A minibinder and its variants against a Pseudomonadota transposase

The starting design is a helical minibinder of 63 residues. It sits across helices, strands and loops of its target, a Pseudomonadota protein annotated as "Transposase and inactivated derivatives", of which the sequence here may be one domain. All structures and effects on binding described below are computed, and none is measured.

Target sequence: MVRYRRDYSPGANYFFTLTLLDRQSDHLTKHIDHLGNAFRTVRAKAHFITHALVVLPEHLHCIWQLPFDDSEYSQRIRLIKTNFTQALLMLNIPLKKNKRGNVNLWQPRFWEHRIRNDRDFQTHVDYIHYNPVKHGYVKKPVEWPYSTIHRFIKNGVINDT

Starting design: MLTQEEKAKIFEEKLKEYNKLSKKLFKEYKKDPKSKKGKKAFRELDEFEQENEDMFIPAGVYR

Folding the sequences together gives this model.
Amino acid sequence: MVRYRRDYSPGANYFFTLTLLDRQSDHLTKHIDHLGNAFRTVRAKAHFITHALVVLPEHLHCIWQLPFDDSEYSQRIRLIKTNFTQALLMLNIPLKKNKRGNVNLWQPRFWEHRIRNDRDFQTHVDYIHYNPVKHGYVKKPVEWPYSTIHRFIKNGVINDT
Amino acid sequence: MLTQEEKAKIFEEKLKEYNKLSKKLFKEYKKDPKSKKGKKAFRELDEFEQENEDMFIPAGVYR
């Protein structure tokens, strides 16, 4: 199968997985516009390049490239989680609360992997774009709307999967 | 009011610009990510992504 032919950009490239606490929920896709706003709000202050992204109902995967002189990804992620949670609270969406009355929307930890080379980059891009198929939402990656795959298809890769 | 064909052409033109900026960032970061040119290439791609959020962020990644 012909895969994406995007060269690995040197520097601070990271693969992330962010996951909701309730794995049966669909808040990320149902409220995708608010998730996008959370990304925009954080990105206006703390820059990053999104090389690949897929959003599933209760988790997302992405590859970010951070500026060489500002690679603090933990704060960016924390702010995205906070902004999204606040948006859902303002909509009065029922969210589970912990024993102390605080909303626990997100799993407290996130998965992080620093991309090391071209092969590692390609493997994670493929993982990202195939993830909706892996989880059984669609039969082909192009059928999933919340994905960067559509950008990659036009880059000269003919891919019917 | 734009047709579907006109929207597809605009998307393709945006994608060409994205690829140009990405290639420039790759080239300049390979040389020296701390250089003035490297920082500028990152900023240009970052700004392009912000202006074209429907290609790059969940709320408009691609429809």

On the binder's first helix, Phe11 and Leu15 rest against target Arg151 and Lys154, and the loop that follows meets target Phe68. On the second helix, Phe42 lies among target Phe48, Ile49, Gln65, Leu66 and Pro67, while Asp46 and Glu49 both form salt bridges with target Arg43. A short third helix reaches target Arg40 and Arg151 before the chain ends in a loop. Each design below makes one or more swaps in the template, the best design so far.

The first design changes proline 58 to lysine, glycine 60 to leucine and valine 61 to leucine, and is predicted to improve binding greatly. In the terminal loop, Pro58 lies against target Ile32, Leu53 and Val55. Lysine keeps only Ile32 of these, but its positive tip pairs with target Asp33. Leu60 reaches target Pro145 and His150 where glycine has no lasting contact, and position 61 stays free. Elsewhere, salt bridges to target Asp69 and Arg40 are lost. The new charge pair and nonpolar contact may outweigh those losses, though no single swap can be credited. This design becomes the template.

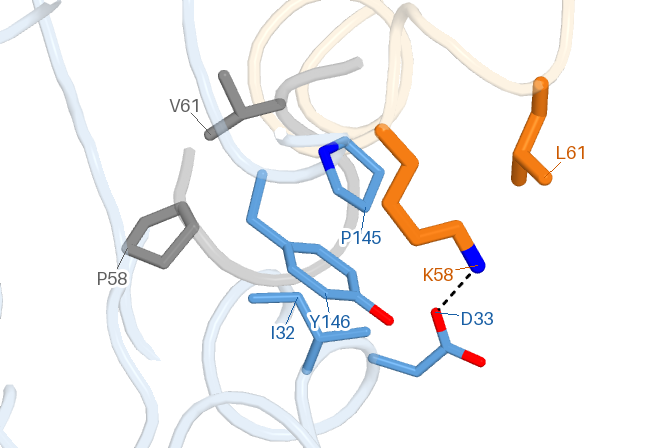
Proline 58 to lysine and valine 61 to leucine, with the old binder laid onto the new pose, old side chains in gray, new ones in orange, and target Ile32, Asp33, Pro145 and Tyr146 in blue. These views use one predicted model apiece and draw its polar contacts as dashes; a bond that most other predictions lack is treated as absent in the text.

Swapping aspartate 46 to alanine, in the second helix, comes out far ahead in the prediction. Aspartate pairs with target Arg43 and hydrogen bonds to target His47 and the Phe48 backbone, whereas alanine simply rests on His47. A carboxylate must shed water to enter an interface, and its bonds here may not repay that cost, especially with binder Glu49 already serving the same arginine. Alanine also suits a helix better. The swap is carried forward.

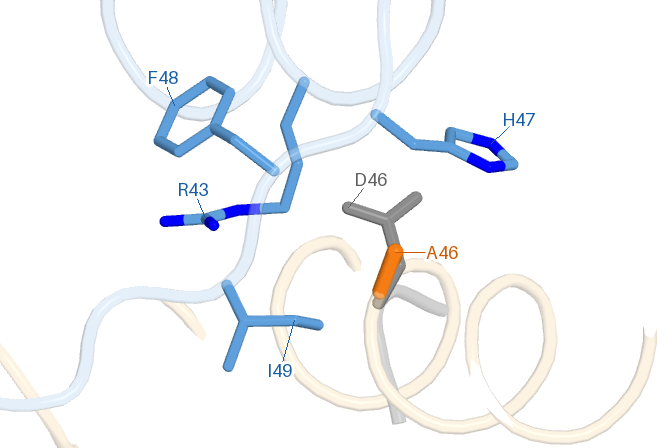
Aspartate 46 to alanine, beside target Arg43, His47, Phe48 and Ile49.

Changing isoleucine 57 to asparagine, in the third helix, is expected to hurt. Isoleucine sits against target Ile32 and Leu53, while asparagine only grazes Ile32. The binder shifts, and its Lys58 loses the salt bridge to target Asp33. A polar amide is probably a poor match for this hydrophobic patch, and the template keeps Ile57.

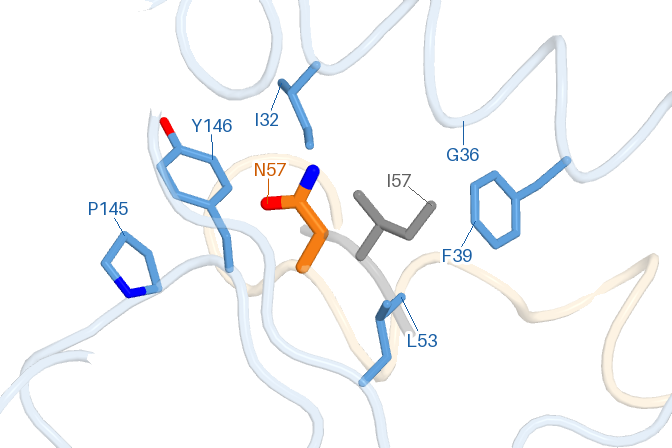
Isoleucine 57 to asparagine, with target Ile32, Phe39, Leu53 and Tyr146.

The next design combines phenylalanine 42 to tyrosine, glutamate 47 to aspartate and aspartate 54 to proline, and is predicted to be deleterious. Tyr42 adds a hydrogen bond to the backbone of target Gln65 but gives up target His47 and Phe48. Position 47 hardly meets the target with either side chain. Pro54 removes a salt bridge to target Arg40 and may disturb the third helix, since proline cannot donate a backbone hydrogen bond. These effects cannot be separated, and none of the swaps is kept.

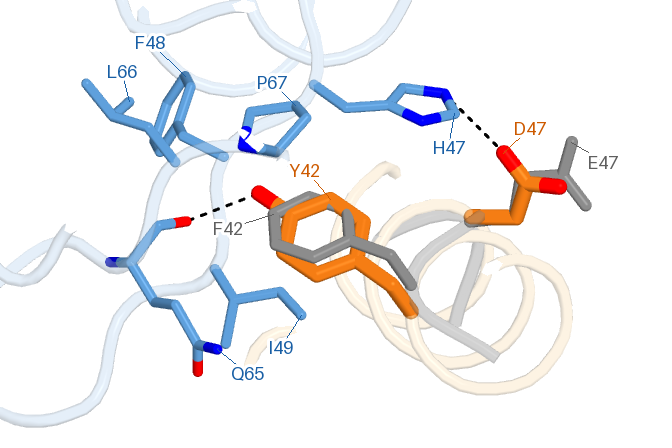
Phenylalanine 42 to tyrosine and glutamate 47 to aspartate, near target His47 to Ile49 and Gln65 to Pro67.

Taking phenylalanine 42 to isoleucine is predicted to impair binding severely. The phenyl ring spans two stretches of the target, His47 to Ile49 and Gln65 to Pro67. With isoleucine the binder cannot be placed reliably, so there are no new contacts to compare. A shorter, branched side chain presumably cannot cover both stretches as the flat ring does. The template is unchanged.

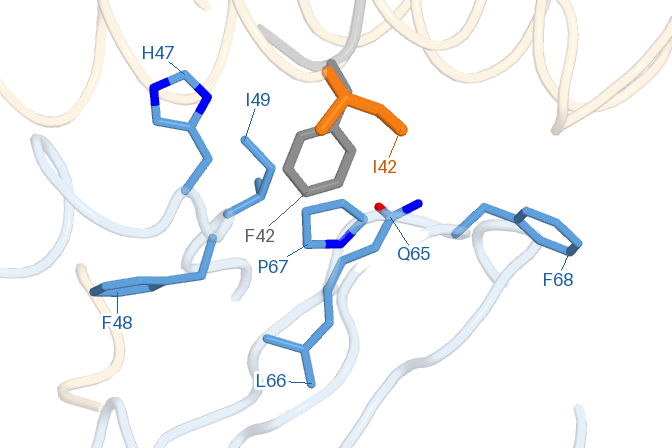
Phenylalanine 42 to isoleucine, laid onto the template's pose among target Phe48, Ile49, Gln65 and Pro67.

A design with asparagine 19 to lysine, phenylalanine 42 to tyrosine and alanine 46 to aspartate comes out far behind in the prediction. In the first helix, Asn19 hydrogen bonds to target Asn155, whereas lysine only brushes target Arg151. Tyr42 bonds to the backbone of target Ile49 and Gln65, and Asp46 again bonds to target Arg43 and His47. The binder moves, and its Phe11 leaves target Arg151 and Lys154. Undoing the favorable alanine swap probably contributes, but the blame may be shared. The design is set aside.

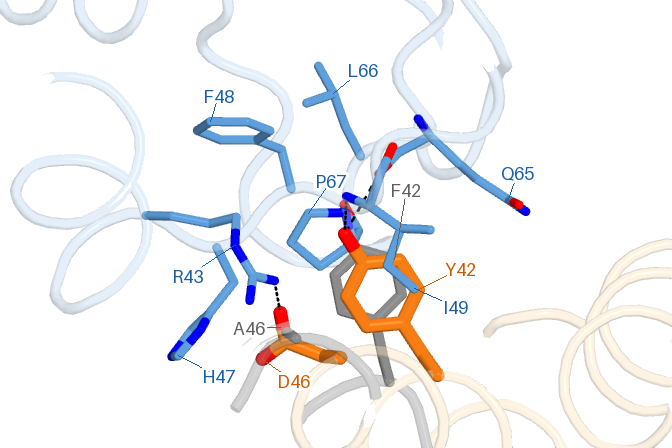
Phenylalanine 42 to tyrosine and alanine 46 to aspartate, with target Arg43, His47, Ile49 and Gln65.

Together, alanine 46 to phenylalanine, glutamate 49 to histidine and alanine 59 to tryptophan are expected to hurt badly. Phe46 touches target Arg43 as well as His47. His49 retains glutamate's hydrogen bond to the backbone of target Thr50 but loses the salt bridge to target Arg43. Trp59 trades target His150 for Ile158, and the binder settles differently. Added bulk, the lost charge or both could be responsible, and the template stands.

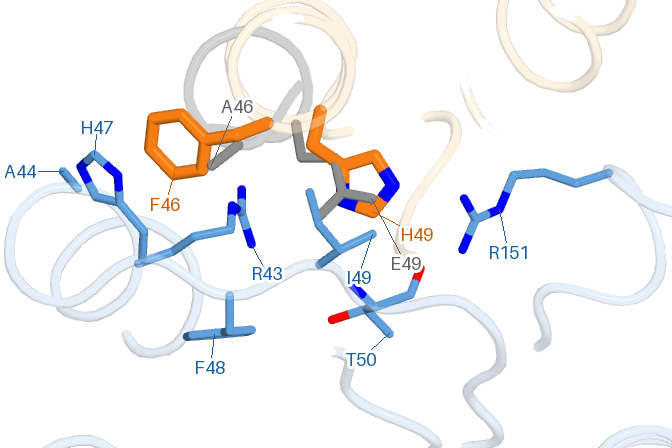
Glutamate 49 to histidine and alanine 46 to phenylalanine, near target Arg43, His47, Ile49 and Thr50.

Shortening glutamine 50 to asparagine, in the second helix, is predicted to be neutral. Glutamine lies against target Arg40 and Ala44. Asparagine leaves Ala44 and hydrogen bonds to target Arg43 and the Arg40 backbone. Such bonds often just replace bonds to water, which may explain the even trade. Gln50 stays.

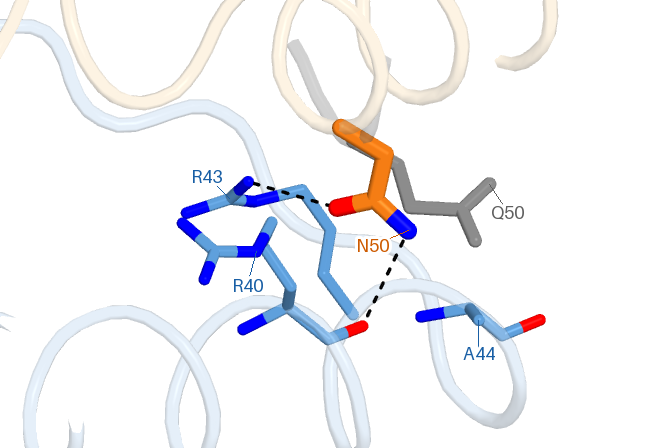
Glutamine 50 to asparagine, beside target Arg40, Arg43 and Ala44.

The swap of phenylalanine 42 to leucine is predicted to be strongly deleterious. Where the template sets its ring between target Phe48, Ile49, Pro67 and their neighbors, this design has no dependable placement. Since leucine and isoleucine are both hydrophobic, the site appears to need the ring's size and shape as well. Leucine is not adopted.

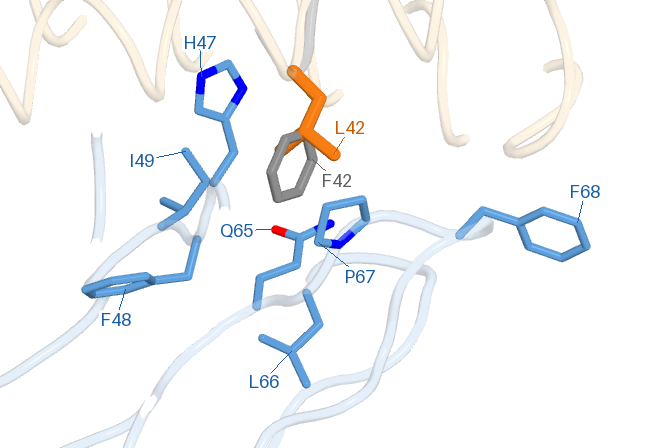
Phenylalanine 42 to leucine, laid onto the template's pose near target His47 to Ile49 and Gln65 to Phe68.

Trimming leucine 15 to alanine comes out behind in the prediction. From the first helix, leucine covers target Arg151, Lys154 and Asn155, while alanine reaches only Arg151. Arginine and lysine have long nonpolar stems, and a methyl group is likely too small to cover them. New hydrogen bonds to target Thr50 and Arg40 apparently do not compensate, so Leu15 remains.

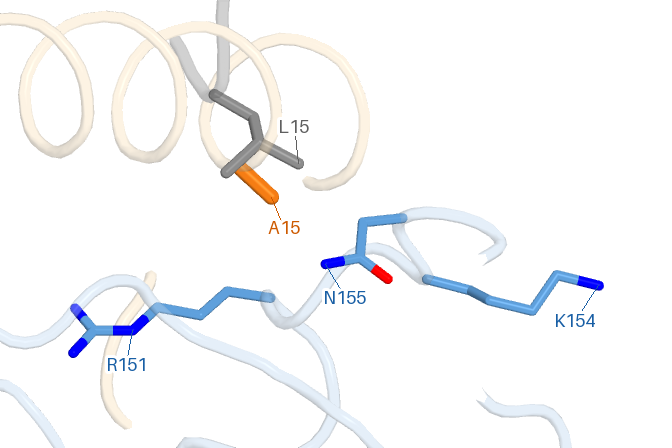
Leucine 15 to alanine, against target Arg151, Lys154 and Asn155.

In the third helix, phenylalanine 56 to aspartate is predicted to be beneficial. Phenylalanine only leans on target Arg151. Aspartate forms a salt bridge with it and touches target Thr148, and the binder's backbone here gains a hydrogen bond to that of target Ser147. A small, oppositely charged residue seems to fit this spot more closely than the ring. Asp56 joins the template.

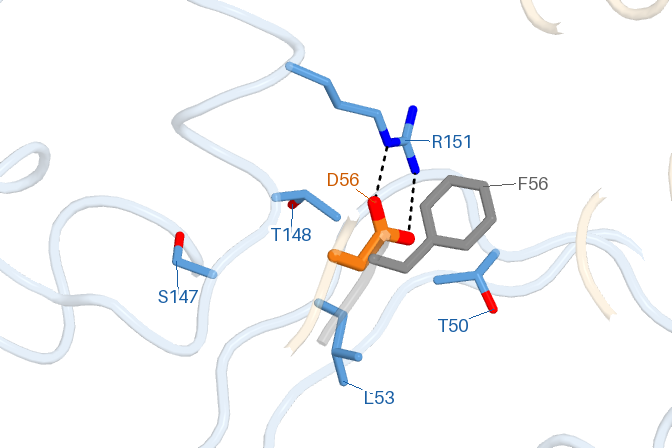
Phenylalanine 56 to aspartate, with target Ser147, Thr148 and Arg151.

On this new template, alanine 59 to isoleucine is predicted to impair binding. The loop residue moves from target His150 to Ile32. Binder Arg63 gains a salt bridge to target Asp33, but Asp56 loses its backbone bond to target Ser147 and Lys39 its pairing with target Asp69. The bulkier side chain may rearrange the loop at the expense of other contacts. Ala59 is retained.

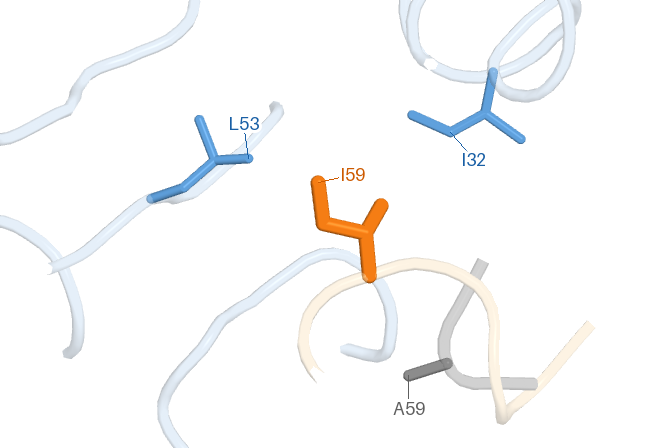
Alanine 59 to isoleucine, with the old binder laid onto the new pose, near target Ile32 and Leu53.

Changing lysine 39 to histidine, in the second helix, is expected to hurt. Lysine makes a salt bridge with target Asp69, which histidine scarcely reaches. Hydrogen bonds to the backbone of target Arg40 and Ser147 also disappear. Histidine is shorter and mostly uncharged, so it is probably a weaker partner for the acid. The template keeps lysine.

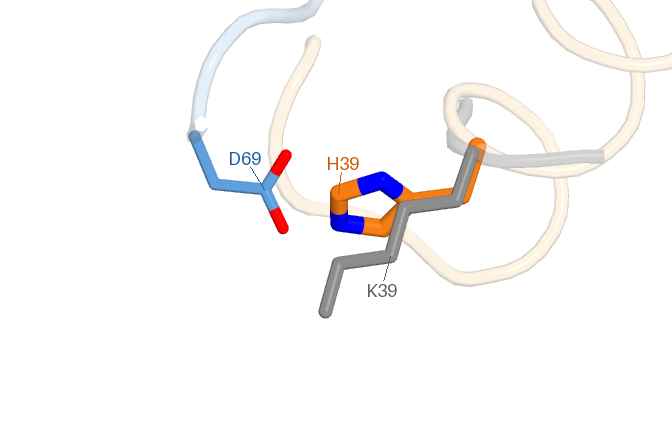
Lysine 39 to histidine, beside target Asp69.

Made alone, phenylalanine 42 to tyrosine comes out far behind in the prediction. Tyrosine hydrogen bonds to the backbone of target Ile49 and Gln65, but again lacks phenylalanine's contacts with target His47 and Phe48. Contacts from other binder residues to target Phe68, Asp69 and Lys154 are lost too. This design isolates the added hydroxyl, and suggests that making room for it unseats the ring. Phe42 stays.

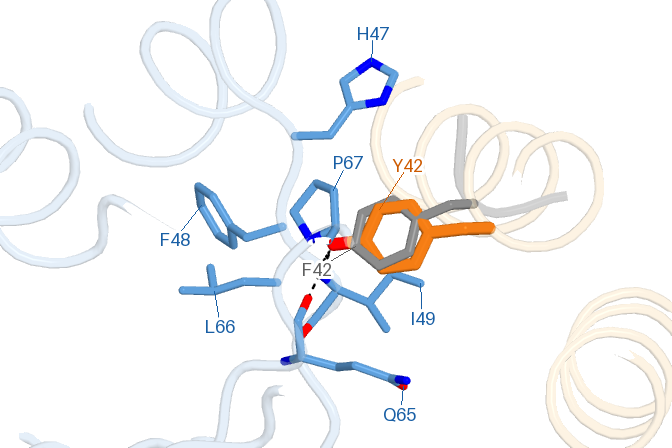
Phenylalanine 42 to tyrosine, among target His47, Phe48, Ile49, Gln65, Leu66 and Pro67.

Swapping lysine 34 to tryptophan is predicted to impair binding sharply. Lysine, in the loop between the first two helices, lies against target Phe68. The tryptophan design yields no trustworthy arrangement of the complex, so contacts cannot explain the result, although the large ring may crowd the loop. The swap is dropped.

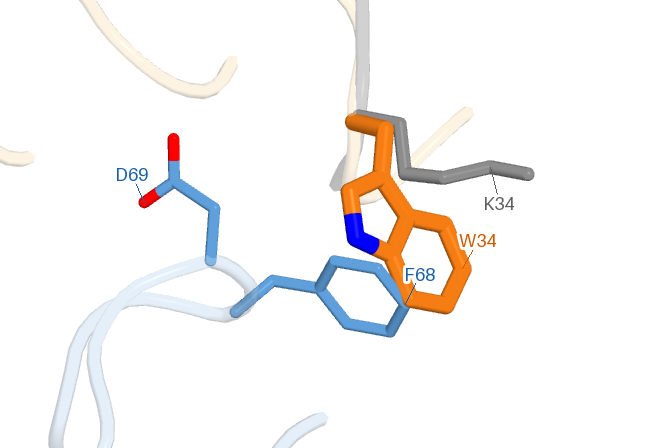
Lysine 34 to tryptophan, laid onto the template's pose beside target Phe68 and Asp69.

A design changing the binder's arginine 43 to alanine, glutamate 49 to leucine and glutamate 53 to leucine is expected to hurt greatly. In the template, binder Arg43 rests on target His47. Both glutamates pair with the target's own Arg43, and they hydrogen bond to the backbone of target Thr50 and Arg40, respectively. The new design cannot be positioned with confidence. Losing both acids is a plausible cause, but no swap is tested alone, and none is kept.

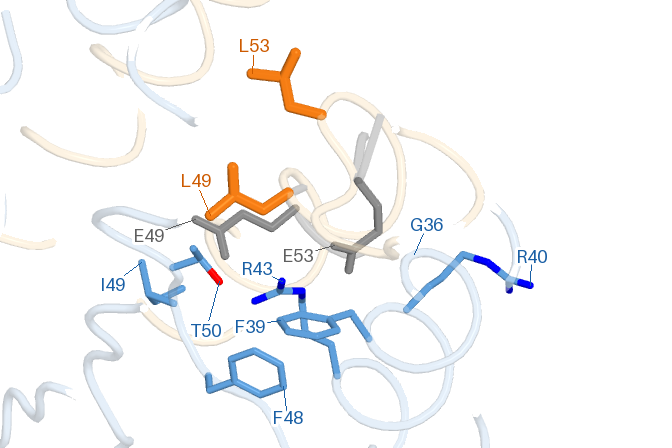
Glutamate 49 to leucine and glutamate 53 to leucine, laid onto the template's pose near target Phe39, Arg40, Arg43 and Thr50.

The best design overall carries Ala46, Asp56, Lys58, Leu60 and Leu61. It comes out far ahead of the start in the prediction, and its interface is modelled with confidence.

Final design: MLTQEEKAKIFEEKLKEYNKLSKKLFKEYKKDPKSKKGKKAFRELAEFEQENEDMDIKALLYR

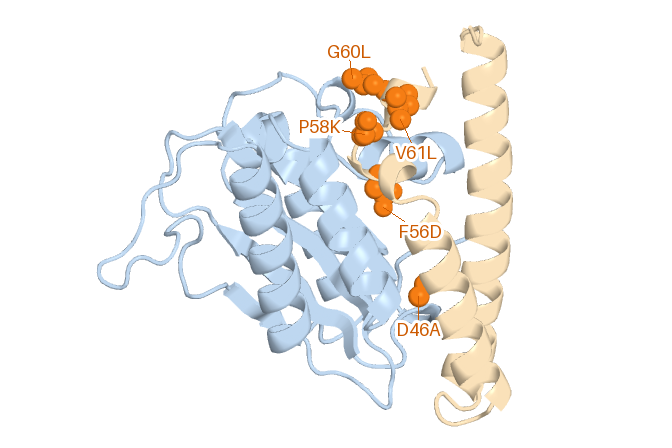
The whole final complex, with the target in pale blue, the binder in pale orange and the side chains that differ from the start as orange spheres.

Against this target, the predictions favor phenylalanine at binder position 42, spanning the surface around target Ile49 and Pro67. They also favor sizable hydrophobic side chains at 15 and 57, and small ones at 46 and 59. Charges are favored where they meet a suitable partner: Lys39 with target Asp69, Asp56 with target Arg151 and, on evidence from combined swaps only, Glu49 and Glu53 with target Arg43. Lys58 by target Asp33 and Leu60 by target Pro145 are favored as part of a group with Leu61.

The predictions argue against isoleucine, leucine or tyrosine at binder position 42, tryptophan at 34, aspartate at 46, asparagine at 57 and isoleucine at 59. They also caution against judging a swap by its polar bonds, since at both 42 and 46 the favored side chain is one that makes no hydrogen bond to the target.